# Designing a nanobody against a Secundilactobacillus DUF2969 protein

The target is a DUF2969 domain-containing protein from Secundilactobacillus: MSKKKQPVEVAIDEITLNGADALQVSIKDQVVGTIQTTEKGFEAQVGDDRPVKVKSQDEGVEYLIQAYNLHH

The starting nanobody, numbered sequentially along its chain: QVQLVESGGGLVQAGGSLRLSCAASGNILGMLAAGWYRQTPGSQRELVATINIVFLNSAGNTNYVDSVKGRFTISGDNAKNTVYLQMSSLKPEDTAVYYCNLEVLGRGSYRQYDYWGQGTQVTVSS

A model of the two together, with the target as the first chain:
């Protein structure tokens, strides 16, 4: 059998959320959450949890990946 | 844009140890997966070890070829964008050119990229 590195499947997609643009983060085909630009910055939301404020989209992505890693 | 720099190879006596490093430079958000491969002249490149979800240095899924299990350990350090292969109890049959393969997530772009290192020679004398 051939043995190959298995790629980690992270998908970051632009979506529309409440009529506005957002990023959706999925890992291994499981949606982890979203990052939305707000009037006062950015918010990252794991599933249906309470959103948290982040300083940038990059911080939002890091937050969602950390949340995934804590539960998997 | 992204370069991989491998280091840590060289000549070592059987039973010895080496640590290979594979550092990514460039504008990445973090590492997603990595692998170490090795190749001898006249053979295909062989997978040695893989690791998934290296962003947080978590105990992600690792996999090893049977011949190195218990002797080699793959690990990552997201703060340094670096993946390691700790090689212990080295044998002459471990002699090869070792290559790292790294999947990264681009900062800002959030695109996934897959890169190969240049290779580093490991030679184990009997």
């Amino acid at each position: 059998m051939s043995k190959k590195k298995q790629p980690v499947e992270v998908a970051i997609d632009e979506i529309t959320l409440n009529g506005a643009d957002a990023l959706q983060v999925s890992i291994k085909d499981q949606v982890v959450g979203t990052i939305q630009t707000t009037e006062k910055g950015f918010e990252a939301q794991v599933g249906d949890d309470r959103p948290v404020k982040v300083k940038s989209q990059d911080e939002g992505v890091e937050y969602l990946i950390q949340a995934y890693n804590l539960h998997h | 844009q992204v370069q991989l720099v491998e280091s840590g190879g060289g000549l070592v006596q059987a039973g010895g140890s080496l640590r290979l490093s594979c550092a990514a430079s460039g504008n990445i958000l973090g590492m997603l997966a990595a692998g170490w491969y090795r190749q001898t002249p006249g053979s295909q490149r062989e997978l040695v070890a893989t690791i998934n979800i290296v962003f947080l240095n978590s105990a992600g899924n690792t996999n090893y070829v049977d011949s190195v299990k218990g002797r080699f350990t793959i690990s990552g350090d997201n703060a340094k964008n670096t993946v390691y292969l700790q090689m212990s109890s080295l044998k002459p049959e471990d002699t090869a050119v070792y290559y790292c393969n790294l999947e990264v997530l681009g900062r800002g772009s959030y695109r996934q990229y897959d890169y190969w290192g240049q290779g580093t020679q490991v030679t184990v004398s009997s």

All structures and binding outcomes here are computational predictions, and none has been measured.

## CDR2 and the tip of CDR3

The I53W substitution seems to hurt predicted binding. In the binder's CDR2, I53 only grazes target N69, and with tryptophan there the complex cannot be modelled reliably. The bulky ring may not fit, though so slight a contact explains little.

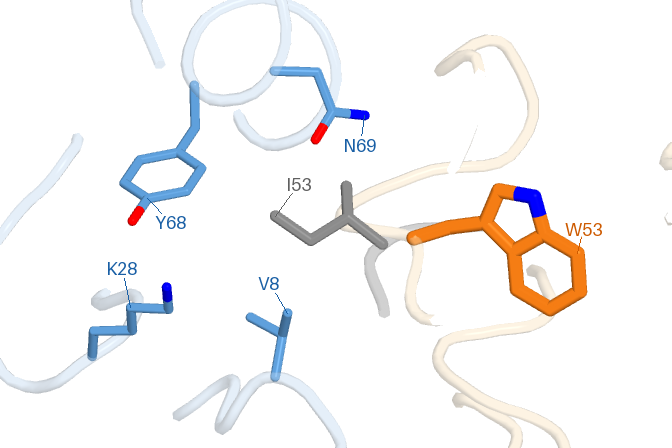
I53W near target V8, K28, Y68 and N69, with the old side chain gray, the new one orange and target residues blue. In every panel, a dashed line is a polar contact in that particular model; the text goes by what most predictions agree on, which may be fewer bonds.

With S58L, L105I and Y110F together, expected affinity is compromised, and the binder's position becomes uncertain. Binder S58 starts out brushing target N69, and L105 rests on target I12. Y110 lies against target I12, L23, Q57, D58 and V61 and hydrogen-bonds to D58. Phenylalanine lacks the hydroxyl for such bonds, but the blame cannot be assigned to one substitution.

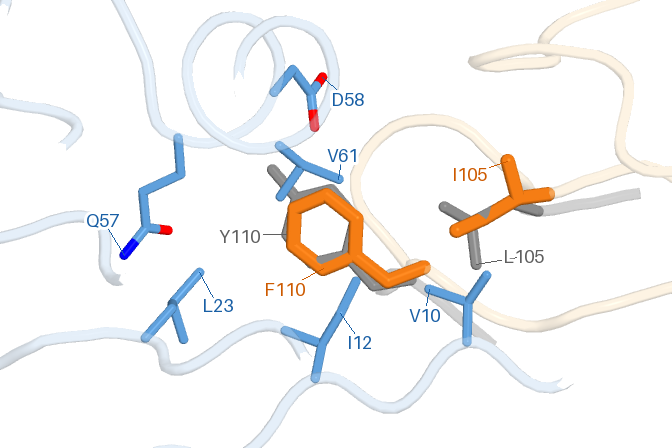
Y110F and L105I beside target V10, I12, L23, Q57, D58 and V61.

Given L29G, F55M and R107Q, the binder is predicted to hold the target less tightly. No dependable complex emerges. Glycine removes the CDR1 side chain that leans on target D58, V61 and E62, while glutamine gives up R107's salt bridge to D58. Either could matter, whereas binder F55 has no steady contact to lose.

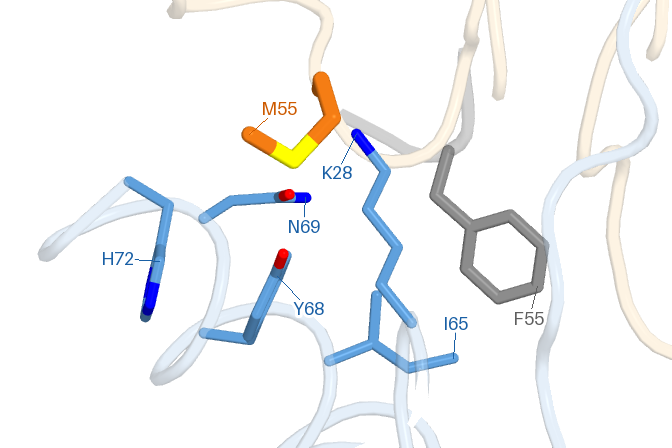
F55M laid onto the earlier design's pose, near target K28, Y68, N69 and H72.

L105I alone is likely neutral for predicted binding. Isoleucine only skims target V10 and I12, but binder E103 gains contact with target V8, and the backbone of binder G108 bonds to target D58. These shifts may offset each other. The starting sequence remains the best design so far.

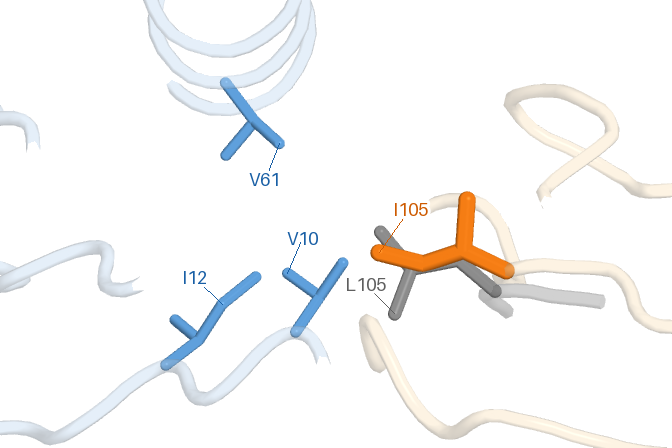
L105I beside target V10, I12 and V61.

## CDR1 and CDR2 along the target's helix

For the G30I variant, predicted affinity rises. Glycine makes no steady contact, whereas isoleucine reaches I65 on the target's helix, plausibly burying exposed hydrophobic surface. Binder V54 also gains target Y68 and G108 bonds to target D58, although Q112 stops resting against target V10. G30I is carried forward.

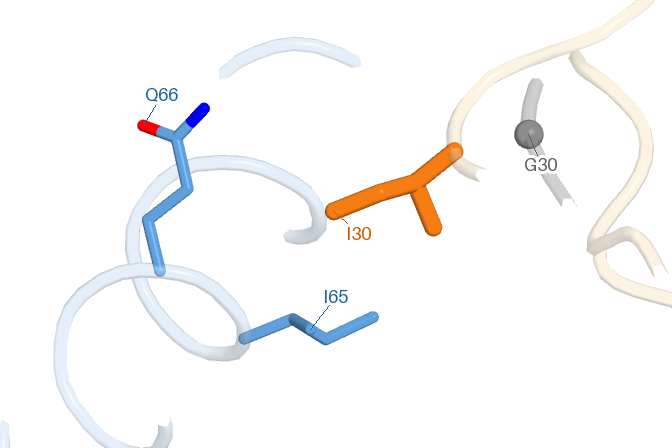
G30I beside target I65 and Q66.

Combining L29F, I53V, V54R and L105F seems to hurt predicted binding badly, leaving no trustworthy model of the complex. Binder V54 sits among target V8, I27 and Y68, a greasy setting that probably suits arginine poorly. The larger rings at 29 and 105 could also crowd the interface.

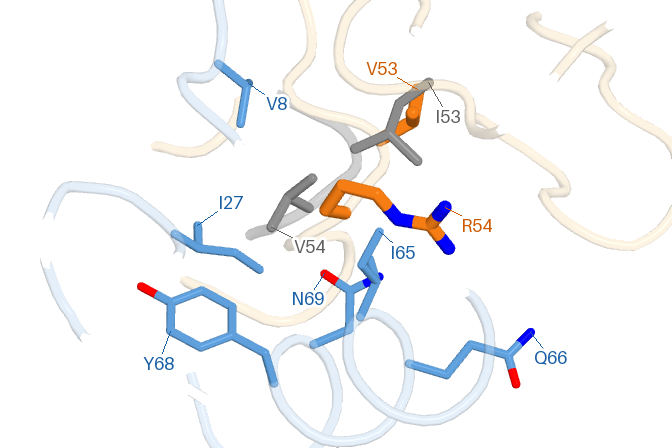
V54R and I53V laid onto the earlier design's pose, near target V8, I27, I65, Y68 and N69.

With L29S, I53Y, Y110K and D114E, expected affinity is severely compromised, and the binder has no settled placement. Serine shortens the side chain facing target V61, and lysine puts a charge where Y110 covers target I12 and L23. Lost hydrophobic contact is a reasonable guess, though D114's salt bridge to target K5 may also suffer.

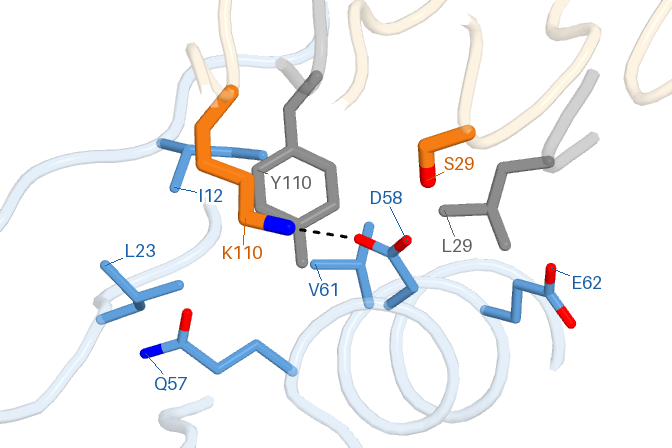
Y110K and L29S beside target I12, L23, D58, V61 and E62.

Carrying F55L, N57D and R107H, the binder appears to bind about as tightly in the prediction. Leucine keeps the contacts F55 now makes with target Y68 and H72 but misses K28. Binder D57 loses the hydrogen bond to target N69's backbone, and H107 trades the salt bridge to target D58 for a hydrogen bond. These details seem negotiable, and the design is not kept.

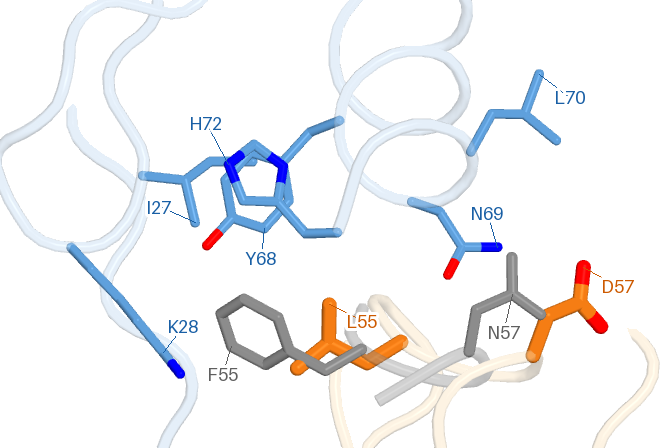
F55L and N57D near target I27, K28, Y68, N69 and H72.

The set L29M, L56K and S58I is likely detrimental to predicted binding. Methionine retains leucine's contacts with target D58 and V61. In CDR2, however, K56 drifts from target N69, I58 touches target H72 without serine's hydrogen bond, and V54 loses target Y68. The cost may therefore lie in that loop.

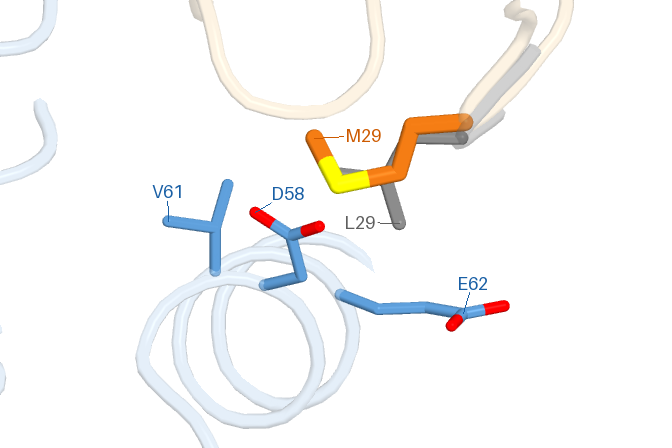
L29M beside target D58, V61 and E62.

For the L29Y variant, predicted affinity falls sharply. Leucine fits against target D58 and V61, while tyrosine yields no reliable complex. Here a single substitution is responsible, suggesting that this spot on the helix cannot accommodate a long, polar-tipped ring.

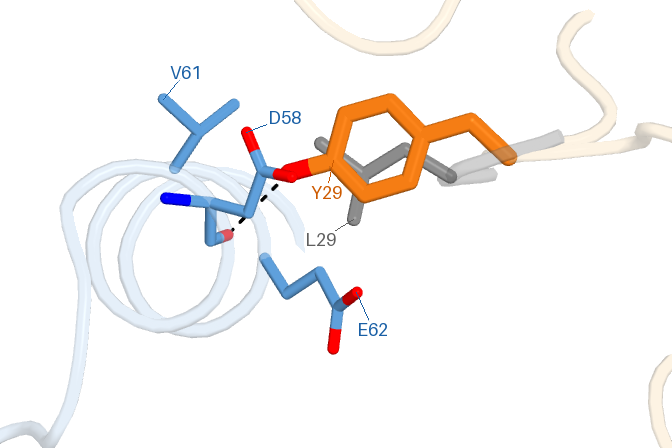
L29Y beside target D58, V61 and E62.

## CDR3 and the surrounding loops

Together, N52D, E103D, Y110F and Y113A seem to help predicted binding. F110 covers the same target residues as tyrosine without hydrogen-bonding to D58. The shorter D103 keeps the salt bridge to target K5 but lets go of P7 and V8. Binder D52 just reaches target Q6 and V8, and position 113 stays out of contact.

Elsewhere, the backbone of binder I53 bonds to target N69, while R107 and D114 lose their salt bridges. The contacts do not readily explain the gain, and no one substitution can be credited. All four enter the best design so far.

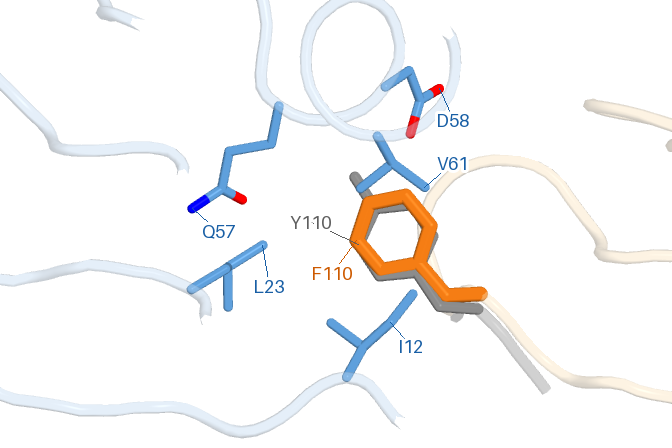
Y110F beside target I12, L23, Q57, D58 and V61.

With L29F, A34P, T50R and D103P, expected affinity is heavily compromised. F29 keeps leucine's helix contacts, but the binder shifts. P103 cannot form the salt bridge to target K5, R50 leaves K5 for P7, and P34 loses touch. Binder Y37's bond to the K5 backbone and I30's contact with target I65 also go. Disturbing the lysine's surroundings probably contributes.

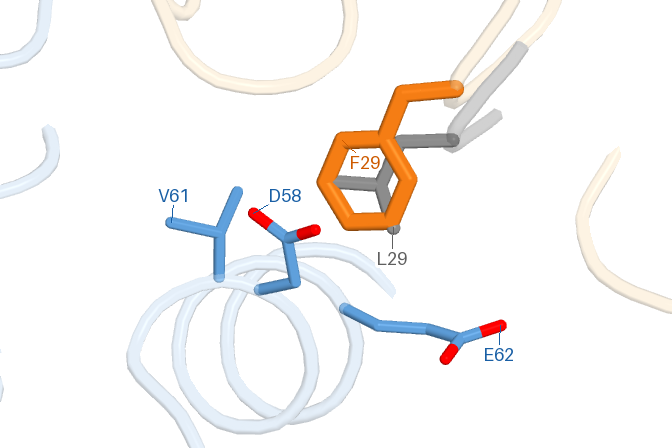
L29F beside target D58, V61 and E62.

Given L29Y, I53T, L105Y and R107H, the binder is predicted to bind far less tightly, and its position is unresolved. L29Y was already damaging alone and could account for this. Little can be learned about binder 53, whose backbone bonded to target N69, or about the lightly engaged 105 and 107.

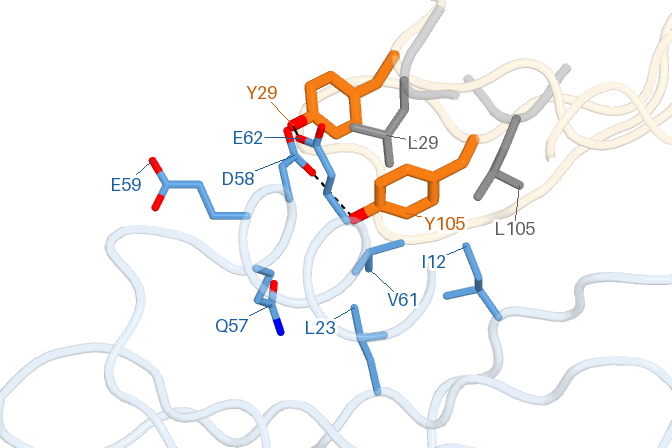
L29Y and L105Y near target I12, L23, D58, V61 and E62.

The combination L32W, L56T, N101E and F110M is likely very detrimental to predicted binding. No credible complex forms. Tryptophan adds bulk where binder L32 meets target V10, and methionine replaces F110's broad ring. Binder N101's hydrogen bond to target K5 and L56's backbone bond to target N69 are also at stake, so the cause stays open.

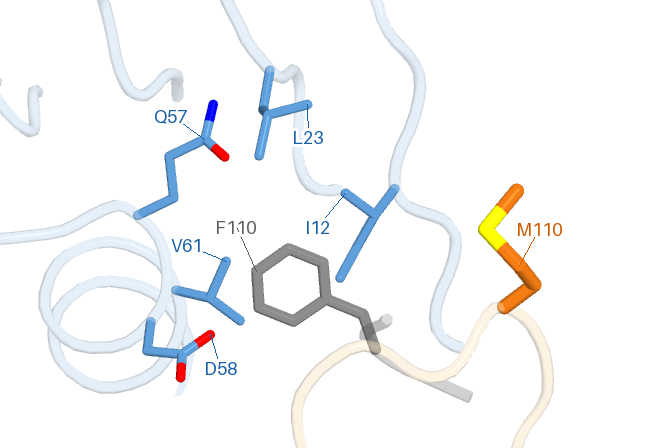
F110M laid onto the earlier design's pose, beside target I12, L23, Q57, D58 and V61.

## Around target Y68 and the N-terminal loop

For the V54A, S58Y and F110Y variant, predicted affinity stays level. Y110 restores the hydrogen bonds to target D58, while binder Y58 loses serine's bonds to target H72. A54 gives up target V8, I27 and Y68, but its backbone bonds to N69 and neighbouring F55 reaches V8. Either ring seems workable at 110, and nothing is carried forward.

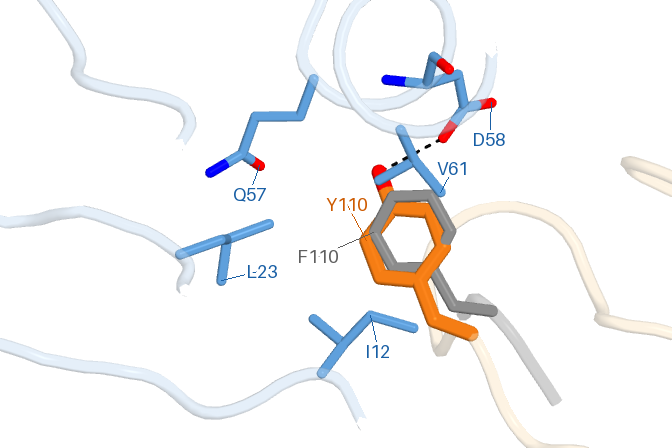
F110Y beside target I12, L23, Q57, D58 and V61.

Making I30A, A34D and V54I seems to do little to predicted binding. A30 scarcely reaches target I65, but I54 picks up that residue and a backbone bond to N69 while keeping valine's contacts. One loop may be compensating for the other. Binder D34, like alanine, only grazes target K5. The best design so far is unchanged.

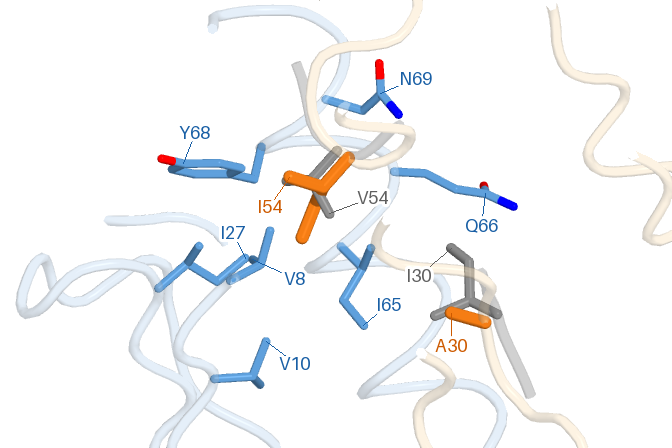
V54I and I30A near target V8, I27, I65, Y68 and N69.

With T50Y, V54A and L105I, expected affinity is greatly improved. Y50 keeps threonine's contact with target K5 and adds a hydrogen bond to the Q6 backbone. A54 again swaps its side-chain contacts for a backbone bond to target N69, and I105 settles against target I12. The binder shifts, bringing A33 onto target P7, Y37 onto K4 and L47 onto K5.

V54A and L105I each appeared earlier in neutral designs, which points to Y50, whose ring could cradle the lysine's long hydrocarbon stem. It is not tested alone, however. All three are carried forward.

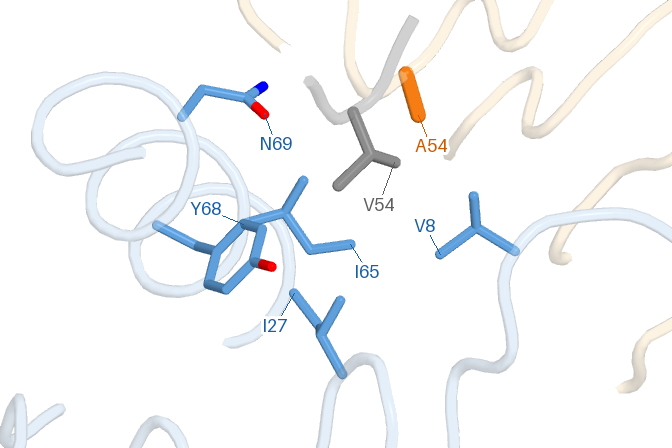
V54A near target V8, I27, I65, Y68 and N69.

Carrying Y50N, D103E, I105R and R107N, the binder is predicted to bind much less tightly and cannot be placed with confidence. Asparagine removes the ring lying against target K5, and arginine brings charge to hydrophobic target I12. Both look unfavourable. Lengthening D103 may also disturb its salt bridge, now made with target K4.

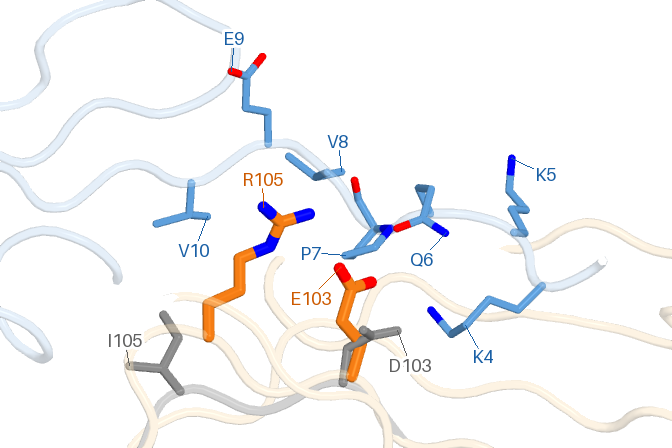
I105R and D103E laid onto the earlier design's pose, near target K4, K5, P7, V8 and V10.

The set I30H, Y50D and D103R is likely highly detrimental to predicted binding. H30 keeps target I65 but loses E62, and D50 makes no steady contact. R103 still touches target P7 but replaces the salt bridge to K4 with a potentially repulsive charge. The binder shifts and its Y37 and L47 release target K5, suggesting a weakened grip on the N-terminal loop.

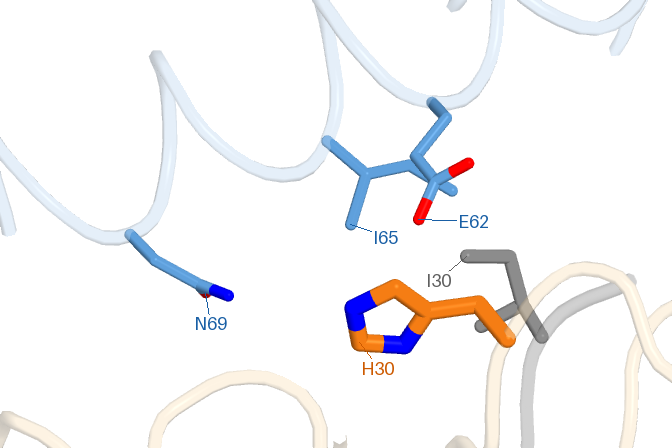
I30H beside target E62, I65 and N69.

## What the target wants

The best design overall carries G30I, T50Y, N52D, V54A, E103D, L105I, Y110F and Y113A. Its interface is modelled with confidence, and it is predicted to bind far better than the start.

Final sequence: QVQLVESGGGLVQAGGSLRLSCAASGNILIMLAAGWYRQTPGSQRELVAYIDIAFLNSAGNTNYVDSVKGRFTISGDNAKNTVYLQMSSLKPEDTAVYYCNLDVIGRGSFRQADYWGQGTQVTVSS

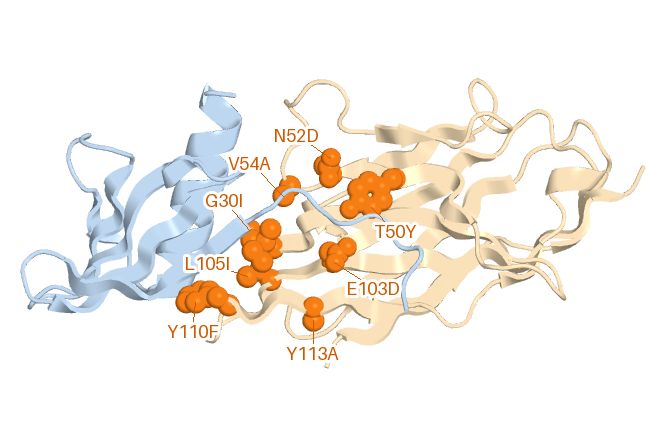
The final complex, with the target pale blue, the binder pale orange and side chains that differ from the start as orange spheres.

The predictions favor hydrophobic cover for the target's helix and strands. That means binder leucine at 29 against target V61, isoleucine at 30 against I65, an aliphatic residue at 105 against I12, and an aromatic ring at 110 across I12, L23 and V61, with the hydroxyl apparently optional. Binder F55 covers target V8, V10, I27 and Y68, where position 54 can be small and bond to N69 through its backbone.

At the target's lysine-rich N-terminal loop, they favor binder tyrosine at 50 against K5 and Q6, and an acid at 103 paired with K4, supported by Y37, L47 and N101.

The clearest thing to avoid is tyrosine at binder position 29, followed by tryptophan at 53. Positive charge at 50, 54, 103, 105 or 110 also accompanies large predicted losses, though only in designs with several substitutions.